# Reading a nanobody interface on a GIY-YIG domain

The surface covered by this nanobody lay mainly on the target's β-strands, with helical residues and a loop at its margins. It offered hydrophobic side chains, backbone groups available for hydrogen bonding, and an acidic patch. The target was a GIY-YIG domain-containing protein from the bacterial candidate phyla.

Target sequence: MPFVYILKSLKDGRYYIGSTINIQQRLKSHQDGYNHSTKRMGRLELVLYQEYDTIQKARKIEIKLKRLKRHDYIDKIVKDGHINIRP

Starting nanobody: QVQLQESGGGLVQAGGSLTLSCAVSGLTSSVSAVGWFRQAPGKEREFVAAIFLKINITYYTDSVKGRFTISRDNAKNTVFLQMNSLKPEDTAVYYCAASLSNLVAYYRSLGFYDYWGQGTQVTVSS

Numbering runs sequentially along each chain, with no antibody scheme. The nanobody's CDR2 loop met target F3, I23, Q24, L27, Y49 and E51, while CDR3 lay along target L46, V47 and Y49 and reached V78 and G81.

All structures here were modeled, so every effect on binding is a prediction, not a measurement. Each mutant was built on, and compared with, the best design up to that point, called the baseline. Mutations always refer to the nanobody.

## 1. V104W

V104, in CDR3, rested against target L46, V47 and Y49, and its backbone hydrogen-bonded to that of V47. The predicted effect of tryptophan here was strongly negative. No reliable bound arrangement emerged. The rigid indole may have been hard to accommodate while keeping the backbones paired, though there were no contacts to confirm this.

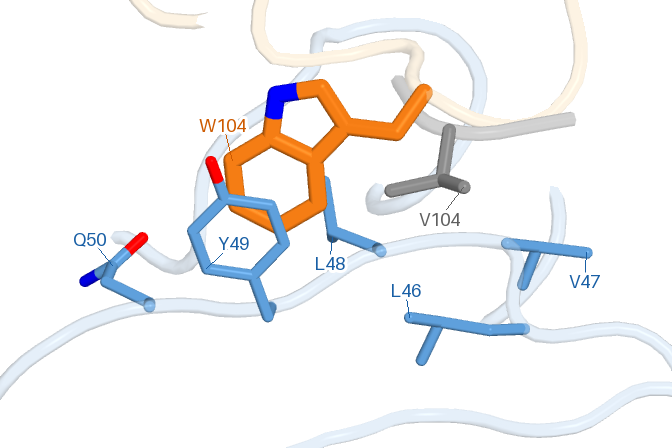
V104W laid onto the earlier design's pose near target L46 to Q50, with the old side chain gray, the new one orange and target residues blue. Each close-up shows one of several predicted models, with close polar atoms joined by dashes; the description keeps to bonds found in a majority of the models.

## 2. F52M and V104N

F52, in CDR2, leaned on target Y49, which V104 also touched alongside L46 and V47. This mutant was a far poorer predicted binder and could not be placed with confidence. Losing an aromatic ring or putting an amide among hydrophobic groups could each have been costly, and their effects could not be separated.

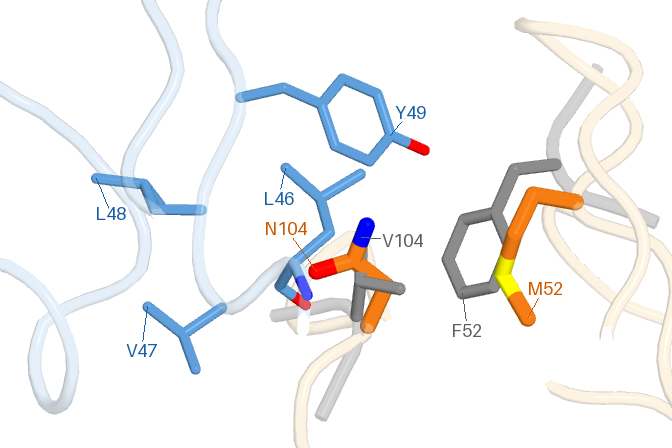
F52M and V104N with target L46, V47, L48 and Y49.

## 3. Y107R

Y107, in CDR3, had no persistent contact with the target. Arginine was expected to help, and Y107R entered the baseline. R107 only grazed target E45, but nanobody I55 gained a backbone hydrogen bond to target Q24, and nanobody L103 gained contact with target L48. Attraction to the glutamate may have contributed, as may better seating of both loops.

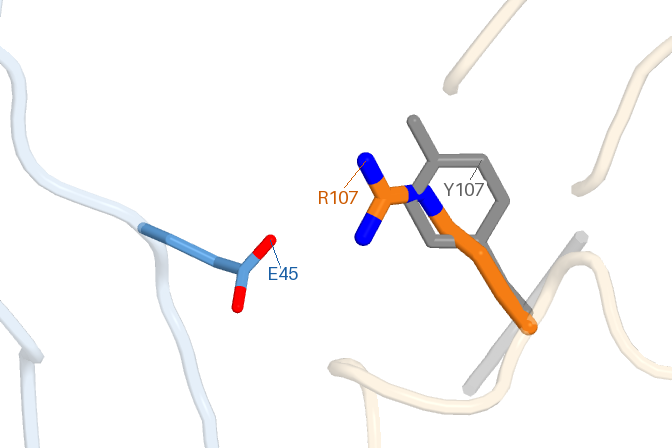
Y107R beside target E45.

## 4. I57S

I57, in CDR2, lay against Q24 and L27 on a target helix. Shortening it to serine was expected to hurt badly. S57 hardly reached L27, and neighboring N56 lost its backbone hydrogen bond to target Q24. The isoleucine's hydrophobic bulk probably helped hold the loop against the helix.

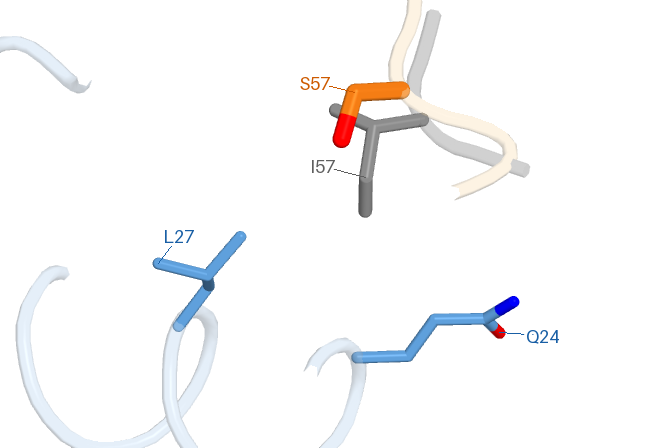
I57S with target Q24 and L27.

## 5. V104I

This mutation added one carbon to V104, the residue touching target L46, V47 and Y49. The result was a much poorer predicted binder. I104 kept those partners but lost the backbone bond to V47. Nanobody L103 also left target L48 and V78, and nanobody A105 left V47. A seemingly conservative change had apparently shifted this stretch of CDR3 off the strand.

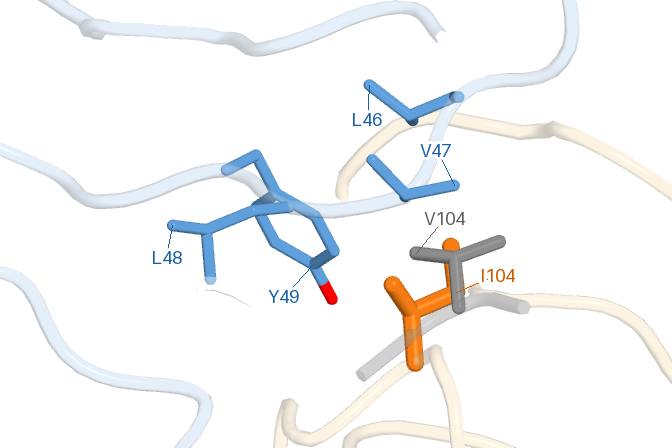
V104I with target L46, V47, L48 and Y49.

## 6. Y59R

Y59, in CDR2, made only glancing contact with target L46. Arginine had a large negative predicted effect. R59 brushed target Q31 and L46, a difference too small to explain the result. The tyrosine may have supported the nanobody's own loops.

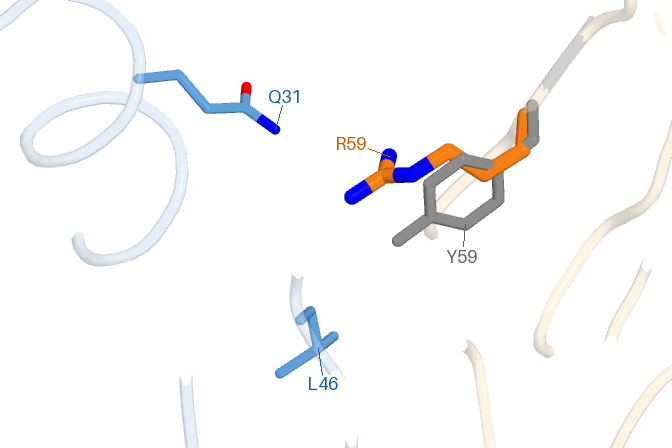
Y59R near target Q31 and L46.

## 7. S32A

S32, in CDR1, hydrogen-bonded to target Y49. With alanine, predicted binding was essentially unchanged, and the baseline kept serine. A32 lacked the hydroxyl and only skimmed Y49. The bond thus seemed dispensable, perhaps because water could serve as a substitute partner.

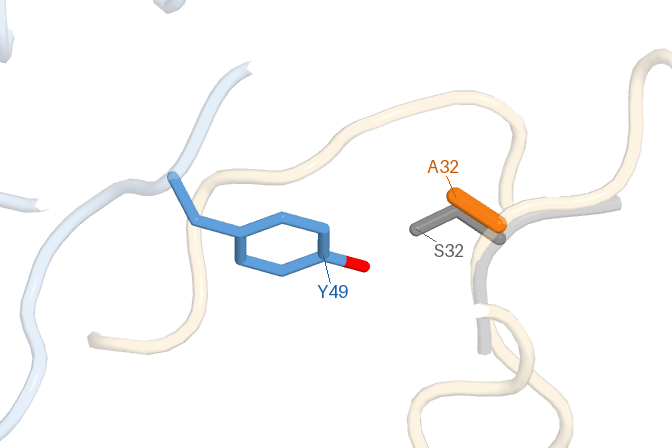
S32A beside target Y49.

## 8. N102P

N102, in CDR3, lay against target Y49 and hydrogen-bonded to both its backbone and its side chain. Proline was expected to hurt severely, and modeling gave no dependable complex. Proline cannot donate hydrogen bonds and restricts the backbone, so it probably removed an anchor and may have distorted the loop.

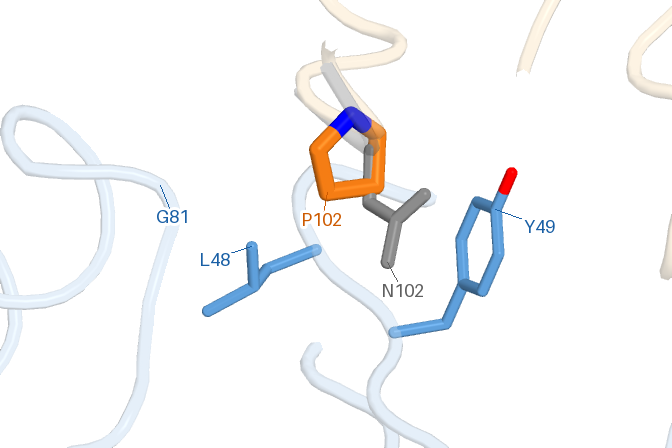
N102P with target L48, Y49 and G81.

## 9. N56E and V104A

N56, in CDR2, made a backbone hydrogen bond to target Q24, while V104 touched target L46, V47 and Y49. Together, the mutations gave a poorer predicted binder. Both positions kept their backbone bonds, but the side chain of A104 contacted only L46. Reduced packing was a plausible cause, although the new charge at position 56 could also have been responsible.

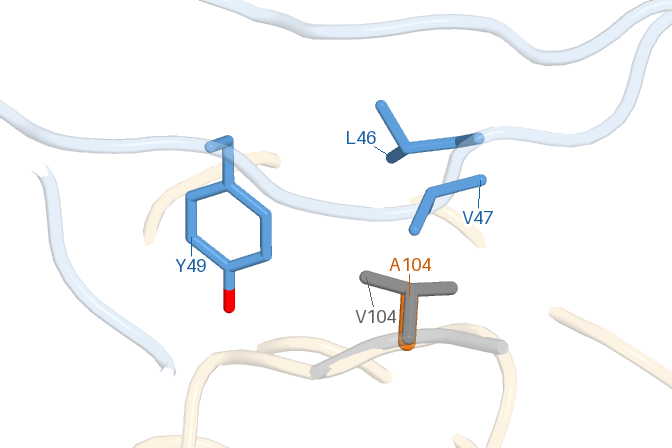
V104A with target L46, V47 and Y49.

## 10. K54R and I57N

In CDR2, K54 formed a salt bridge with target E51, and I57 covered target Q24 and L27. The predicted effect of the pair was negative. R54 preserved the salt bridge, whereas N57 scarcely met L27. This echoed I57S and suggested that position 57 preferred a hydrophobic residue, but the arginine's contribution was not isolated.

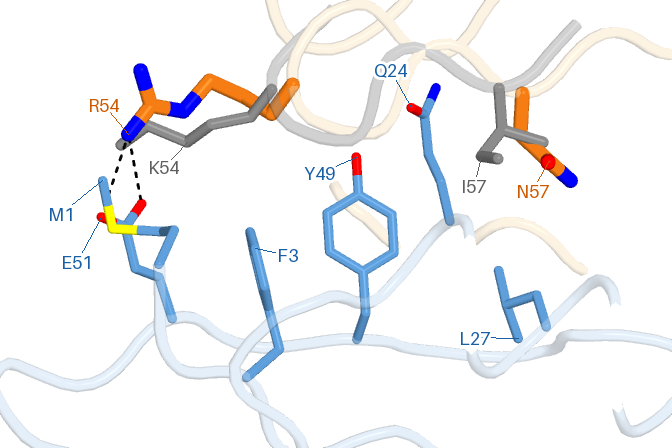
K54R and I57N with target M1, F3, Q24, L27, Y49 and E51.

## 11. V104Y

Tyrosine replaced V104 at its site against target L46, V47 and Y49. The predicted effect was about neutral, and valine stayed. Y104 packed only against L46 but retained the backbone bond to V47. Size alone therefore could not account for this position's preferences, and preserving the backbone pairing seemed more important.

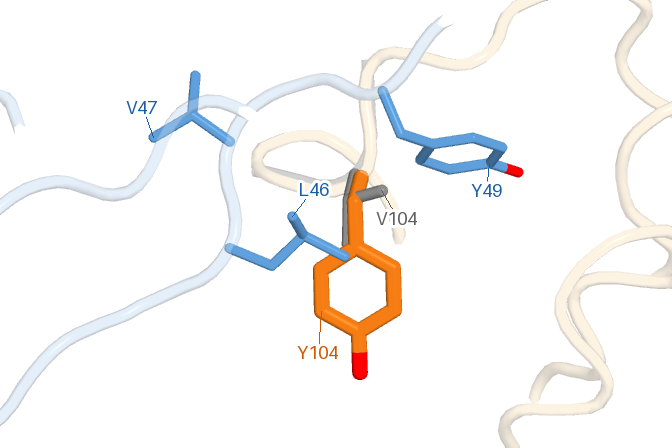
V104Y with target L46, V47 and Y49.

## 12. V104L

Leucine offered another aliphatic replacement for V104 and its contacts with target L46, V47 and Y49. It was expected to hurt greatly. Like isoleucine, it touched the same residues but gave up the backbone bond, while nanobody L103 lost target L48 and V78 and nanobody A105 lost V47. Both longer aliphatic chains may have occupied valine's site at the price of pushing the backbones apart.

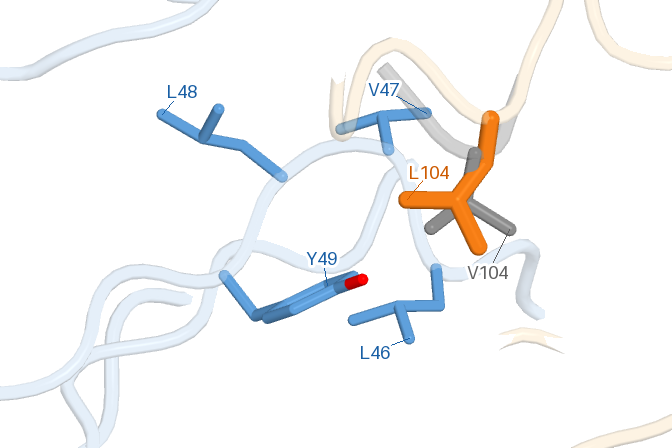
V104L with target L46, V47, L48 and Y49.

## 13. I55Q and L103F

I55, in CDR2, nestled among target F3, I23 and Y49, with a backbone bond to Q24. L103, in CDR3, contacted target L48, V78 and G81. The double mutant was a far poorer predicted binder, with no trustworthy placement. Glutamine brought polarity into one hydrophobic patch and phenylalanine brought bulk into another, so either might have disrupted the fit.

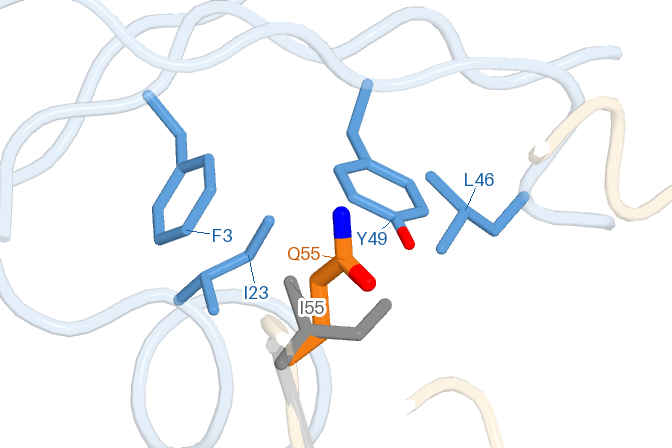
I55Q laid onto the earlier design's pose, with target F3, I23, L46 and Y49.

## 14. N102D

This mutation kept the shape of N102, the hydrogen-bonding partner of target Y49, but exchanged its amide for a carboxylate. The predicted effect was sharply negative, and the binding mode became uncertain. Aspartate's side chain cannot ordinarily donate a hydrogen bond, and its charge is costly to bury. Together with N102P, this suggested a need for a neutral donor.

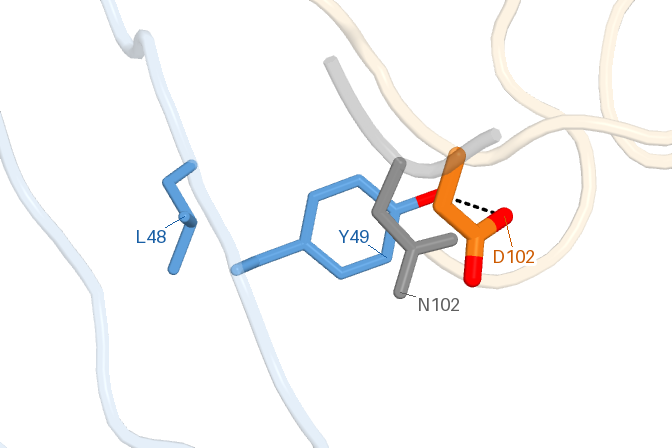
N102D with target L48 and Y49.

## 15. I55V and V104E

I55 contacted target F3, I23, Q24 and Y49, and V104 contacted target L46, V47 and Y49. Changing both was expected to hurt substantially, and no convincing complex was obtained. Valine may have underfilled the first site, or glutamate may have placed an unfavorable charge in the second. Neither was tested alone.

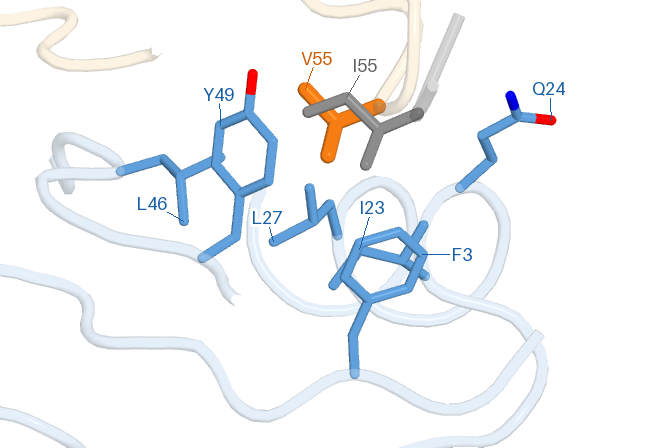
I55V with target F3, I23, Q24, L27, L46 and Y49.

## 16. L100S and A105S

In CDR3, L100 had no lasting target contact, while A105 sat against target V47. The mutant was a better predicted binder, and both serines joined Y107R in the baseline. S100 remained off the target, S105 still touched V47, and nanobody S32 lost its bond to target Y49. These contacts did not explain the gain. A more favorable loop conformation was possible, but neither serine could be credited individually.

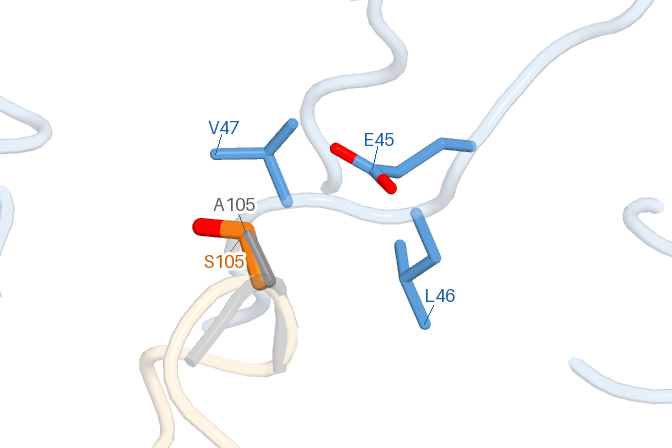
A105S with target E45, L46 and V47.

## 17. Y106S

Y106, also in CDR3, had no regular partner on the target. The predicted effect of serine was positive, and Y106S was carried forward. S106 made no stable contact either, so the benefit was presumably indirect. Removing a bulky ring may have let the adjacent binding segment settle more easily.

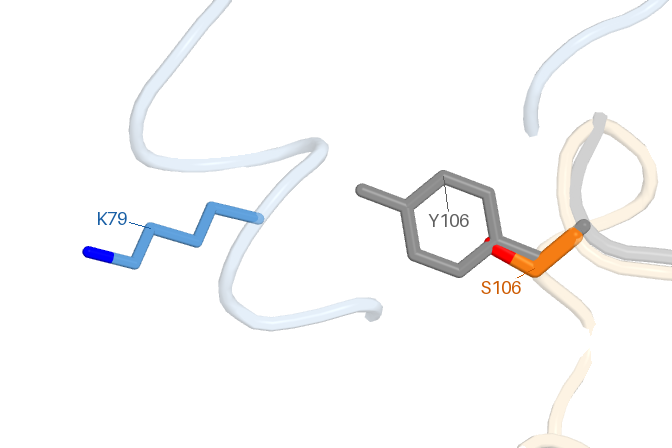
Y106S near target K79.

## 18. T58K

T58, in CDR2, did not consistently touch the target. Lysine was expected neither to help nor to hurt appreciably and was not adopted. K58 also stayed clear of the target. Neighboring I57 regained contact with target L27, which had lapsed in the baseline, but this brought no evident advantage.

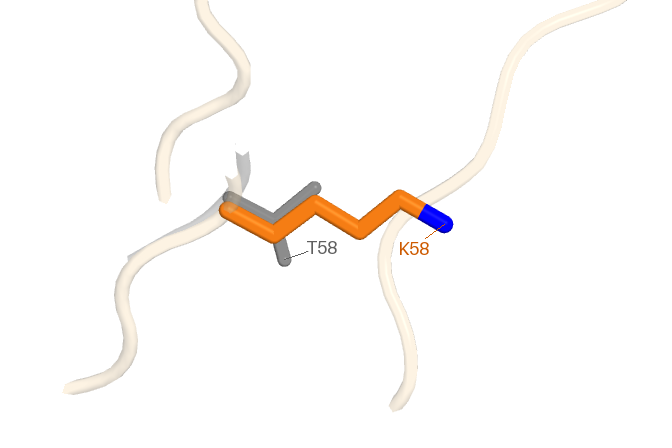
T58K, with no target residue close enough to draw.

## 19. G111N

G111 lay in CDR3 without sustained target contact. Asparagine left predicted binding much the same, so glycine remained. N111 found no target partner, and the loop apparently tolerated a side chain here.

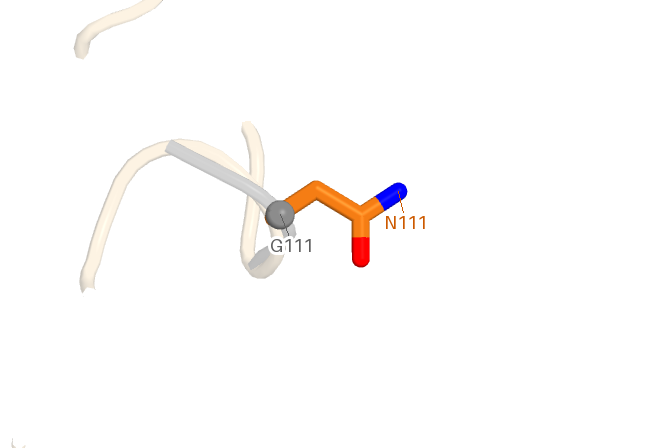
G111N, with no target residue near enough to be shown.

## What this target wants from a binder

The best design was mutant 17, carrying L100S, A105S, Y106S and Y107R. It was a far better predicted binder than the starting nanobody, and its interface was modeled with confidence.

Final nanobody: QVQLQESGGGLVQAGGSLTLSCAVSGLTSSVSAVGWFRQAPGKEREFVAAIFLKINITYYTDSVKGRFTISRDNAKNTVFLQMNSLKPEDTAVYYCAASSSNLVSSRRSLGFYDYWGQGTQVTVSS

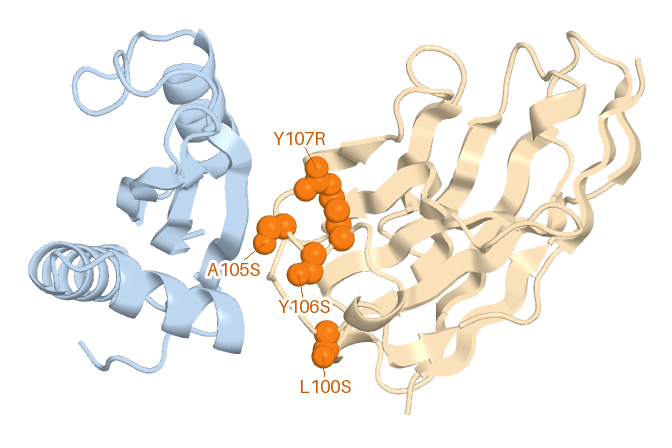
The final complex, with the target pale blue, the nanobody pale orange and side chains that differ from the start as orange spheres.

The predictions favored a CDR3 held closely along the target strand. Nanobody N102 supplied a neutral amide for target Y49, and L103 gave aliphatic cover to target V47, L48, V78 and G81. V104 and S105 both paired with the backbone of target V47. Valine suited position 104, and tyrosine was tolerated.

In CDR2, the favored design kept aromatic F52 against target Y49, hydrophobic I55 among target F3, I23 and Y49, and positively charged K54 opposite target E51. These side chains were changed only in double mutants, so their individual requirements were less certain. The backbones of I55 and N56 bonded to target Q24. The predictions also favored retaining I57 and Y59, although neither was a firm contact in the final model.

The changes to avoid, by these predictions, were proline or aspartate at 102, isoleucine, leucine or tryptophan at 104, small polar residues at 57, and arginine at 59. The predicted gains came from leaving the central side chains intact and adjusting their surroundings, with serines at 100, 105 and 106 and an arginine at 107 near target E45.